# Design review: an antibody Fv against the phage PBSX transcriptional regulator

The target was the phage PBSX transcriptional regulator from Bacillus.

Target sequence: MIGGRLKSLRGKKTQEEVANHIGVSRARYSHYENGRSEPDYETLQKLADYFNVSTDYLLTGKEPSDEDLFADPDLQIAYRDMQDFSPESKQQAIEFINYLKEKEKNRRPKHK

Starting Fv, numbered sequentially along each chain (H: marks heavy, L: light, and target residues take no prefix): VH: QVQLQESGPGLVKPSQTLSLTCTVSAYSITSRYLWNWIRQHPGKGLEWIGYIRYNGITYYNPSLKSRVTISRDTSKNQFSLKLSSVTAADTAVYYCARERRILGPTSWGQGTTLTVSS VL: DIQMTQSPSSLSASVGDRVTITCRASQNIYKFLAWYQQKPGKVPKPLIYSASNLQSGVPSRFSGSGSGTDFTLTISSLQPEDVATYFCHQSSSDEFTFGAGTKLELK

Folding the sequences together gives this model.
Amino acid sequence: MIGGRLKSLRGKKTQEEVANHIGVSRARYSHYENGRSEPDYETLQKLADYFNVSTDYLLTGKEPSDEDLFADPDLQIAYRDMQDFSPESKQQAIEFINYLKEKEKNRRPKHK
Amino acid sequence: QVQLQESGPGLVKPSQTLSLTCTVSAYSITSRYLWNWIRQHPGKGLEWIGYIRYNGITYYNPSLKSRVTISRDTSKNQFSLKLSSVTAADTAVYYCARERRILGPTSWGQGTTLTVSS
Amino acid sequence: DIQMTQSPSSLSASVGDRVTITCRASQNIYKFLAWYQQKPGKVPKPLIYSASNLQSGVPSRFSGSGSGTDFTLTISSLQPEDVATYFCHQSSSDEFTFGAGTKLELK
């Protein structure tokens, strides 16, 4: 699923070229395309940035609309991962999304 | 909502360099997406000229690449097109547009007509 | 460089007709195909992305299909407001291409 979309987005570029850009070995990137392993959130964001797509597109094949709902691609991923849950679990996931949205509103950037 | 507005001279003489600027509001050109120049000749279809990515990398239409430069001024939230050695064949409506790769260009400026004439 | 061949270049149809417009890519572009509508004096309006997904606010009479090299835009029942020129756009490569367009007119 993710692997097929990555292969399509890569097109004529080499796996080495993509792997070098996102900071992984060619072998690890090849495992993402073949479905042998899945990228973590950080790697998924690097791939989305490199290919100029949303993380939601990589995960689902759908691109979010231009609506601004405080939505972050990472929040969309978490929401979509829960789509096959029971109604109770979906409600809990909605509550987590709302919590994360509110937490991000109140968060200030920290100095290093 | 993001808004894009083209500006430029309207008329350019042959052999000169066309220079157009797209001013973007309500969204930073360094945050994300592809920032396109697209043109349409009179009575004809759309021709993609090129884009600058949010991170500054450019890609150009191979047929125009030798004459095209796309650049940006991030402090003004603007990106610009320069097309050198223009001829009458470069007369067109020029658009700037924000592109999300899967969606294609979805936010367009209103377009500016550029005429190349003596 | 990926060429997009659009056909027909123009057509006339009556209100209520089913209209079909095609694009053919010179190489596999998977589903990286979008459709646009442009009315005279207006900017292009997005209709379809990823070959078959309707953009927000686009009437359901519009649909898209295809993958690989052959793509189709269909209007199930033509309305007067659908008179326009239609363009396809590929984003499979970093060097994008528009089709030449199909001018749709009422009979």

All structures and outcomes here were computed predictions, and none was confirmed by experiment.

## The heavy-chain loops around Asn52

The first candidate carried H:R53Y + L:K31E, and predicted binding improved. In CDR-H2, H:Arg53 had hydrogen-bonded to the target's Asn52 and to the backbone of Asp49 and Tyr50, whereas the tyrosine rested against Asn52. In CDR-L1, L:Lys31 had lacked a steady partner, but the glutamate formed a hydrogen bond with Tyr57, and nearby L:Tyr30 gained contact with Gly11. A carboxylate suits a tyrosine hydroxyl, which may explain part of the gain, although neither edit was tested alone. Both entered the baseline.

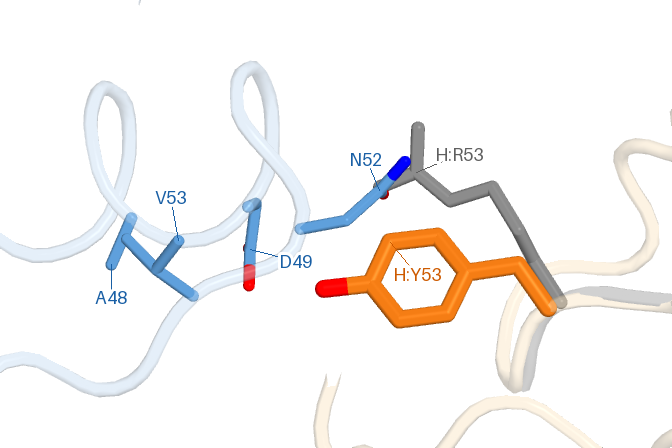
H:R53Y beside target Asp49 and Asn52, with the old binder laid onto the new pose, the old side chain gray, the new one orange and target residues blue. These views use one predicted model apiece and draw its polar contacts as dashes; the description keeps to bonds found in a majority of the models.

When H:R101T + L:S56M went ahead, the baseline remained by far the better predicted binder. H:Arg101 in CDR-H3 had hydrogen-bonded to the backbone of Phe51 and lain against Asn52, while L:Ser56 had only grazed Ser65. The candidate could not be placed reliably on the target. Threonine probably lacked the reach to replace arginine, though the methionine may also have contributed.

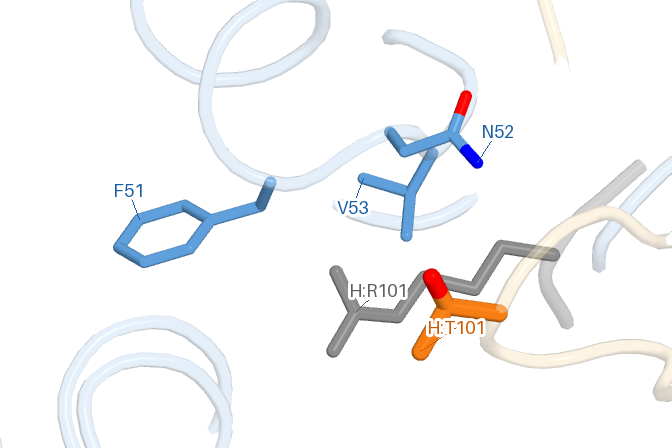
H:R101T with target Phe51, Asn52 and Val53.

In terms of modelled binding, H:R101N + H:I102K made the Fv far inferior to the baseline. No dependable pose emerged. Besides removing the arginine, this pair replaced an isoleucine that had nestled against Val53 and Tyr57. Asparagine is much shorter than arginine, and lysine would bring a charge to a largely nonpolar patch, so either could have been costly.

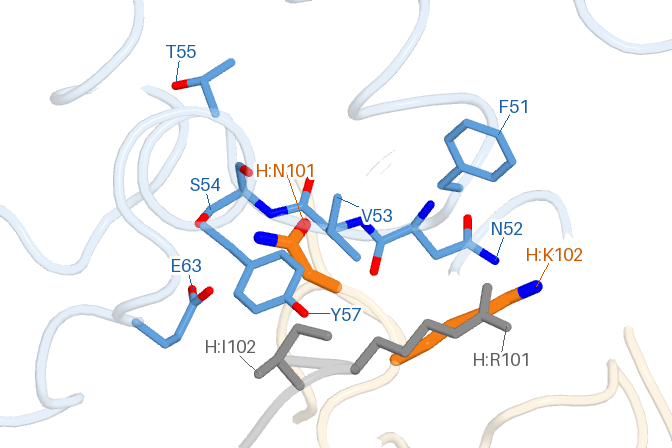
H:R101N + H:I102K laid onto the earlier pose, near target Phe51, Asn52, Val53 and Tyr57.

## CDR-H1 and the target's aspartates

The next edits were H:Y33R + H:Y53K, and predicted binding held about level. H:Tyr33 had leaned on Pro73, and the arginine instead formed a salt bridge with Asp66. H:Lys53 hydrogen-bonded to Asn52 in place of the ring contact. The pose shifted, and H:Tyr54 no longer lay against Asp49. The new polar bonds may have roughly offset the lost packing, and the baseline was kept.

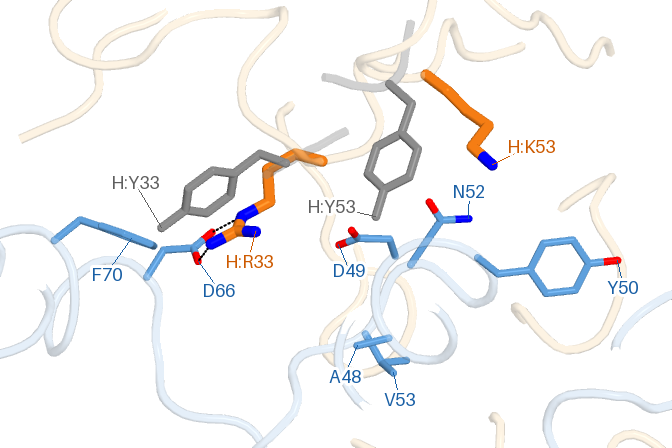
H:Y33R + H:Y53K with target Asp49, Asn52, Asp66 and Phe70.

With H:Y27R + H:R32F in place, the candidate was expected to bind less well than the baseline. H:Arg32 had formed salt bridges with Asp49 and Asp74 and touched Pro73 and Ile77. Phenylalanine sat against Asp49 and bonded to Asn52 through its backbone, but offered the acids no countercharge, a plausible reason for the decline. The edit at H:Tyr27 gave up only a faint contact with Asp72.

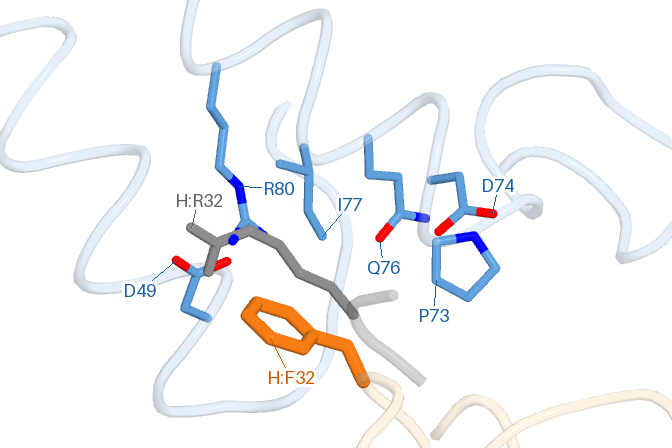
H:R32F among target Asp49, Pro73, Asp74 and Ile77.

## CDR-H3 and the light chain near Tyr57 and Glu63

As a predicted binder, the candidate with H:R101E + H:L103A was far inferior to the baseline. Its position on the target was uncertain. The glutamate side chain could not donate a hydrogen bond to the Phe51 backbone, and it brought negative charge toward an acidic surface. Alanine also removed most of the side chain that had met Glu63. Both changes plausibly hurt.

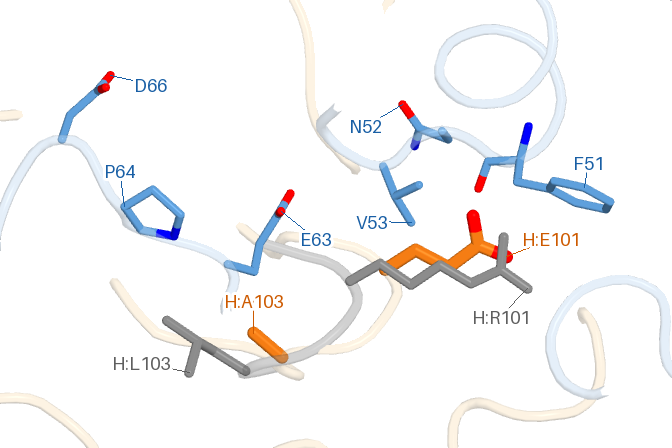
H:R101E + H:L103A with target Phe51, Asn52 and Glu63.

For H:R100F + L:F32I, the computed consequence was weaker binding. H:Arg100 had made a salt bridge with Glu63 and touched Pro73; in a shifted pose, phenylalanine lay against Asn52 and Val53. L:Phe32 had covered the helical residues Ser8 and Leu9, whereas isoleucine met Tyr57, and L:Glu31 lost its bond to that tyrosine. The new contacts, including a bond from the H:Arg101 backbone to Asn52, apparently did not compensate.

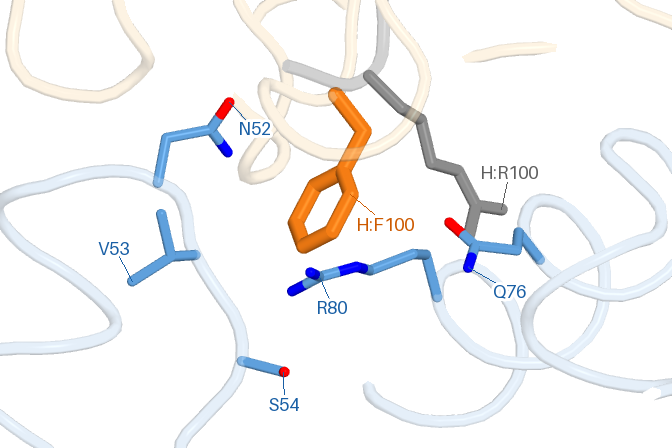
H:R100F near target Asn52, Val53 and Ser54, with the old binder laid onto the new pose.

Once H:I102L + H:L103F was applied, the baseline was still predicted to be the better binder. Leucine kept the isoleucine's contact with Tyr57 but met Glu63 instead of Val53, and H:Phe103 extended from Glu63 to Ser65. Meanwhile L:Tyr30 lost Gly11 and L:Phe32 lost Ser8. Both edits preserved hydrophobic character, suggesting that shape mattered here, perhaps also for seating the light chain.

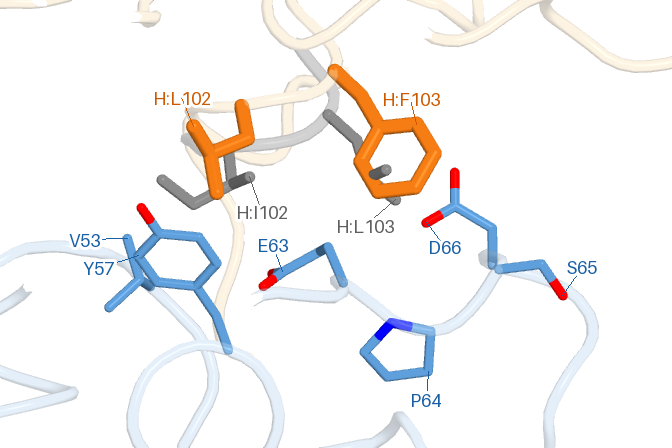
H:I102L + H:L103F with target Val53, Tyr57, Glu63 and Ser65.

In predicted affinity, H:L34I + L:S50D left the Fv below the baseline. H:Ile34 retained the contact with Asn52. L:Ser50 in CDR-L2 had only brushed Tyr57, and the aspartate hydrogen-bonded to it, but L:Glu31 lost its own bond there, so the acids may have competed. The pose shifted, adding heavy-chain contacts with Val53, Pro64 and Ser65 while breaking the H:Tyr54 bond to Asp49 and the L:Tyr30 contact with Gly11.

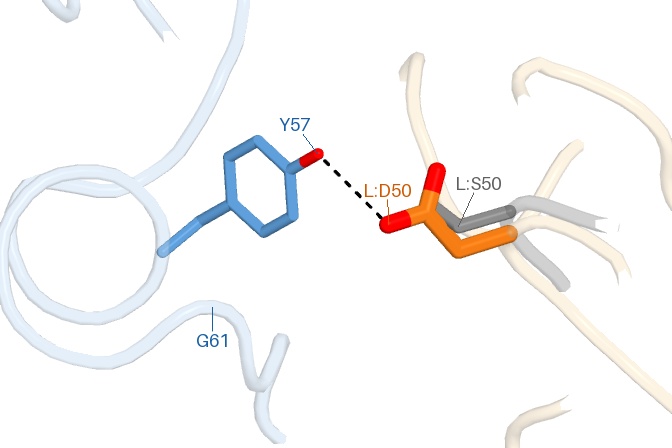
L:S50D beside target Tyr57 and Gly61.

The following candidate combined H:S31L + H:R100H, and predicted binding worsened sharply. H:Ser31 had been at the margin, just reaching Asp74, while H:Arg100 had paired with Glu63. Histidine is shorter and mostly neutral, so it probably could not sustain that salt bridge. Without a trustworthy pose, a penalty from the bulkier leucine could not be excluded.

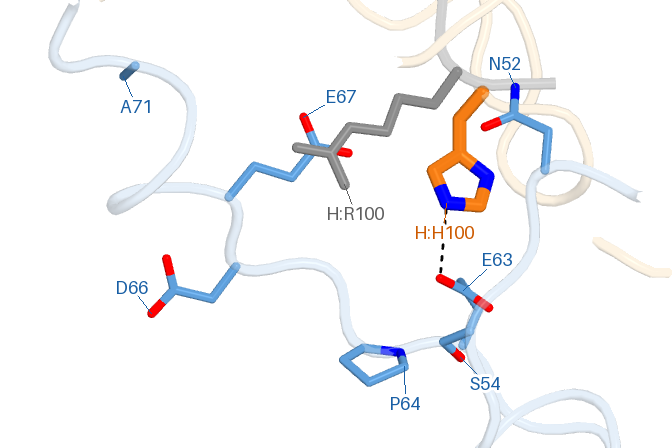
H:R100H with target Asn52, Glu63, Pro64 and Asp66.

When H:E99M + L:Y49H went ahead, the baseline was outperformed in predicted binding. H:Glu99 had made no lasting contact, and methionine only skimmed Asn52. The framework residue L:Tyr49 had lain against Glu63 and bonded to its backbone, and histidine kept neither interaction. The added contacts came mainly elsewhere: H:Arg100 settled against Val53 and bonded to its backbone, and H:Tyr53 met Asp49. Removing a negative charge near an acidic target may have helped, but the edited residues' own contacts did not explain the result. Both edits were carried forward.

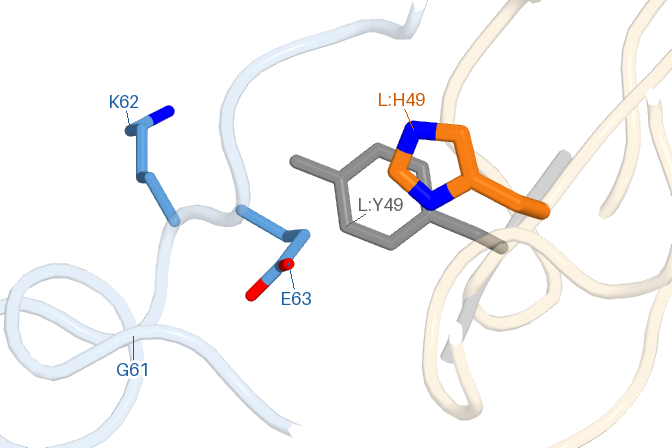
L:Y49H beside target Gly61, Lys62 and Glu63.

## The surface from Asp49 to Tyr57

For binding the target, H:S31A + H:L34A was predicted to be inferior to the new baseline. H:Ala31 lost the marginal contact with Asp74, and H:Ala34 scarcely reached Asn52, where leucine had fitted closely. H:Tyr53 switched its hydrogen bond to the Asn52 backbone, the H:Met99 backbone also bonded to Asn52, and H:Arg100 left Val53 for the Pro64 backbone. The leucine's bulk may have supported the earlier arrangement.

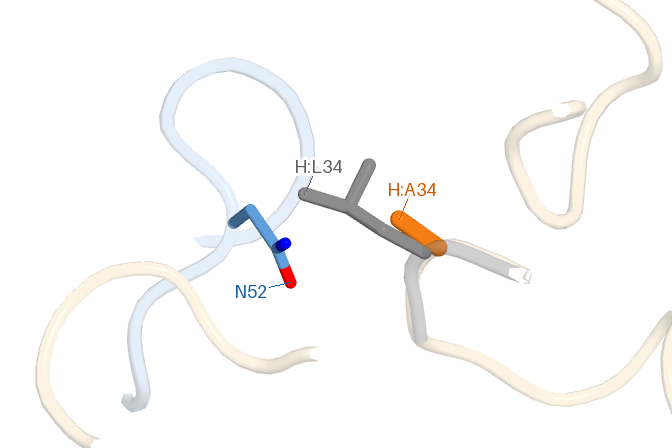
H:L34A beside target Asn52, with the old binder laid onto the new pose.

Next came H:R100V + L:F32L, and computed binding fell steeply. Valine still touched Glu63 but lost the arginine's salt bridge, its bond to the Val53 backbone and its packing against Val53 and Pro73. L:Leu32 kept Leu9 but lost Ser8. As the pose moved, H:Tyr53 and H:Tyr54 ceased to lie against Asp49, and the H:Arg101 backbone lost its bond to Asn52. The smaller side chains seemed to unsettle much of the interface.

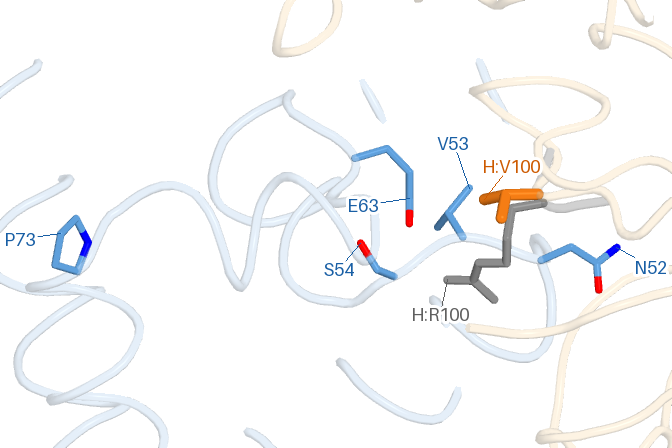
H:R100V with target Val53, Glu63 and Pro73.

With H:Y54W + H:P105L introduced, the candidate surpassed the baseline in modelled binding. H:Tyr54 had pressed against Asp49 and hydrogen-bonded to it, yet tryptophan made only glancing contact. Neither H:Pro105 nor its replacement steadily engaged the target. The H:Arg32 backbone gained a bond to Asn52, while a backbone-to-backbone bond between H:Arg101 and Asn52 disappeared, as did the H:Thr106 bond to Asp66. These contacts did not account for the improvement, though replacing proline may have let CDR-H3 relax. Both edits joined the baseline.

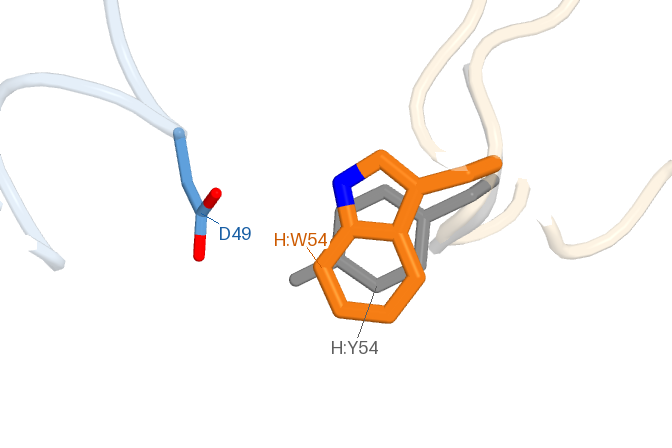
H:Y54W beside target Asp49.

In terms of expected binding, H:I102A + L:E31Y put the Fv far below that baseline. Alanine still met Tyr57 and Glu63 but no longer reached Val53. L:Tyr31 found no stable partner in place of the glutamate's bond to Tyr57, and L:Gln27 lost contact with Lys12. Weakening the hold on Val53 and Tyr57 together probably caused the drop, though each edit's share was unknown.

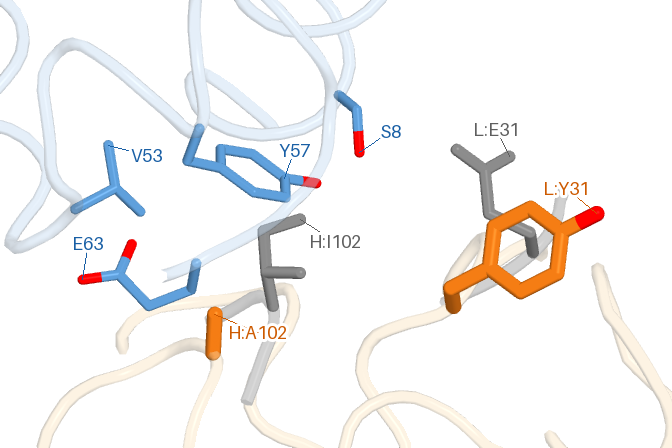
H:I102A + L:E31Y with target Ser8, Val53, Tyr57 and Glu63.

For H:R101I + H:I102M, the predicted consequence was much weaker binding. No convincing bound arrangement was found. The isoleucine side chain could not reproduce the arginine's hydrogen bond to Phe51, and flexible methionine may have fitted Val53, Tyr57 and Glu63 less snugly than the branched H:Ile102. Neither edit was kept.

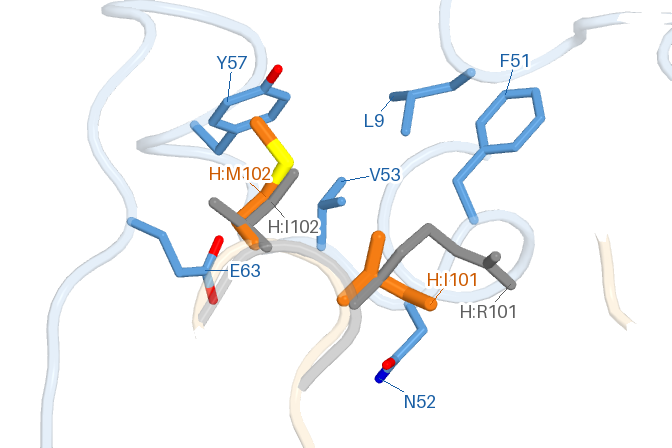
H:R101I + H:I102M laid onto the earlier pose, near target Phe51, Asn52, Val53 and Tyr57.

## The interface as a whole

The best design carried H:R53Y + H:Y54W + H:E99M + H:P105L + L:K31E + L:Y49H. It was predicted to bind far better than the starting Fv, and its interface was modelled with confidence.

Final sequence: VH: QVQLQESGPGLVKPSQTLSLTCTVSAYSITSRYLWNWIRQHPGKGLEWIGYIYWNGITYYNPSLKSRVTISRDTSKNQFSLKLSSVTAADTAVYYCARMRRILGLTSWGQGTTLTVSS VL: DIQMTQSPSSLSASVGDRVTITCRASQNIYEFLAWYQQKPGKVPKPLIHSASNLQSGVPSRFSGSGSGTDFTLTISSLQPEDVATYFCHQSSSDEFTFGAGTKLELK

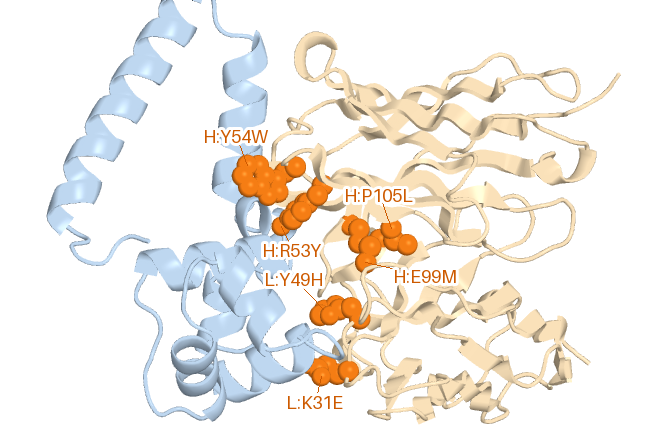
The whole final complex, with the target pale blue, the binder pale orange and side chains that differ from the start as orange spheres.

The predictions favored an interface centred on CDR-H3, although paired edits made every single-position preference an inference. Long, positive hydrogen-bond donors suited H:Arg100, facing Glu63 and the Val53 backbone, and H:Arg101, facing the Phe51 backbone. Branched hydrophobic side chains suited H:Ile102, across Val53 and Tyr57, and H:Leu103, against Glu63. Every candidate that altered this stretch lost predicted affinity, always heavily when H:Arg101 was involved.

Around that core, the models favored a positive H:Arg32 at Asp49, the bulk of H:Leu34 and H:Tyr53 at Asn52, an acceptor at L:Glu31 for Tyr57, and an aromatic L:Phe32 over Ser8 and Leu9. Salt bridges from H:Arg98 to Asp66 and L:Asp94 to Lys13 were present but never probed. Predicted gains came from pairs that edited CDR-H2, the framework or residues with little target contact. The changes to avoid were removing the arginines' charge, shrinking or reshaping the hydrophobic contacts and, more tentatively, crowding Tyr57 with another acid.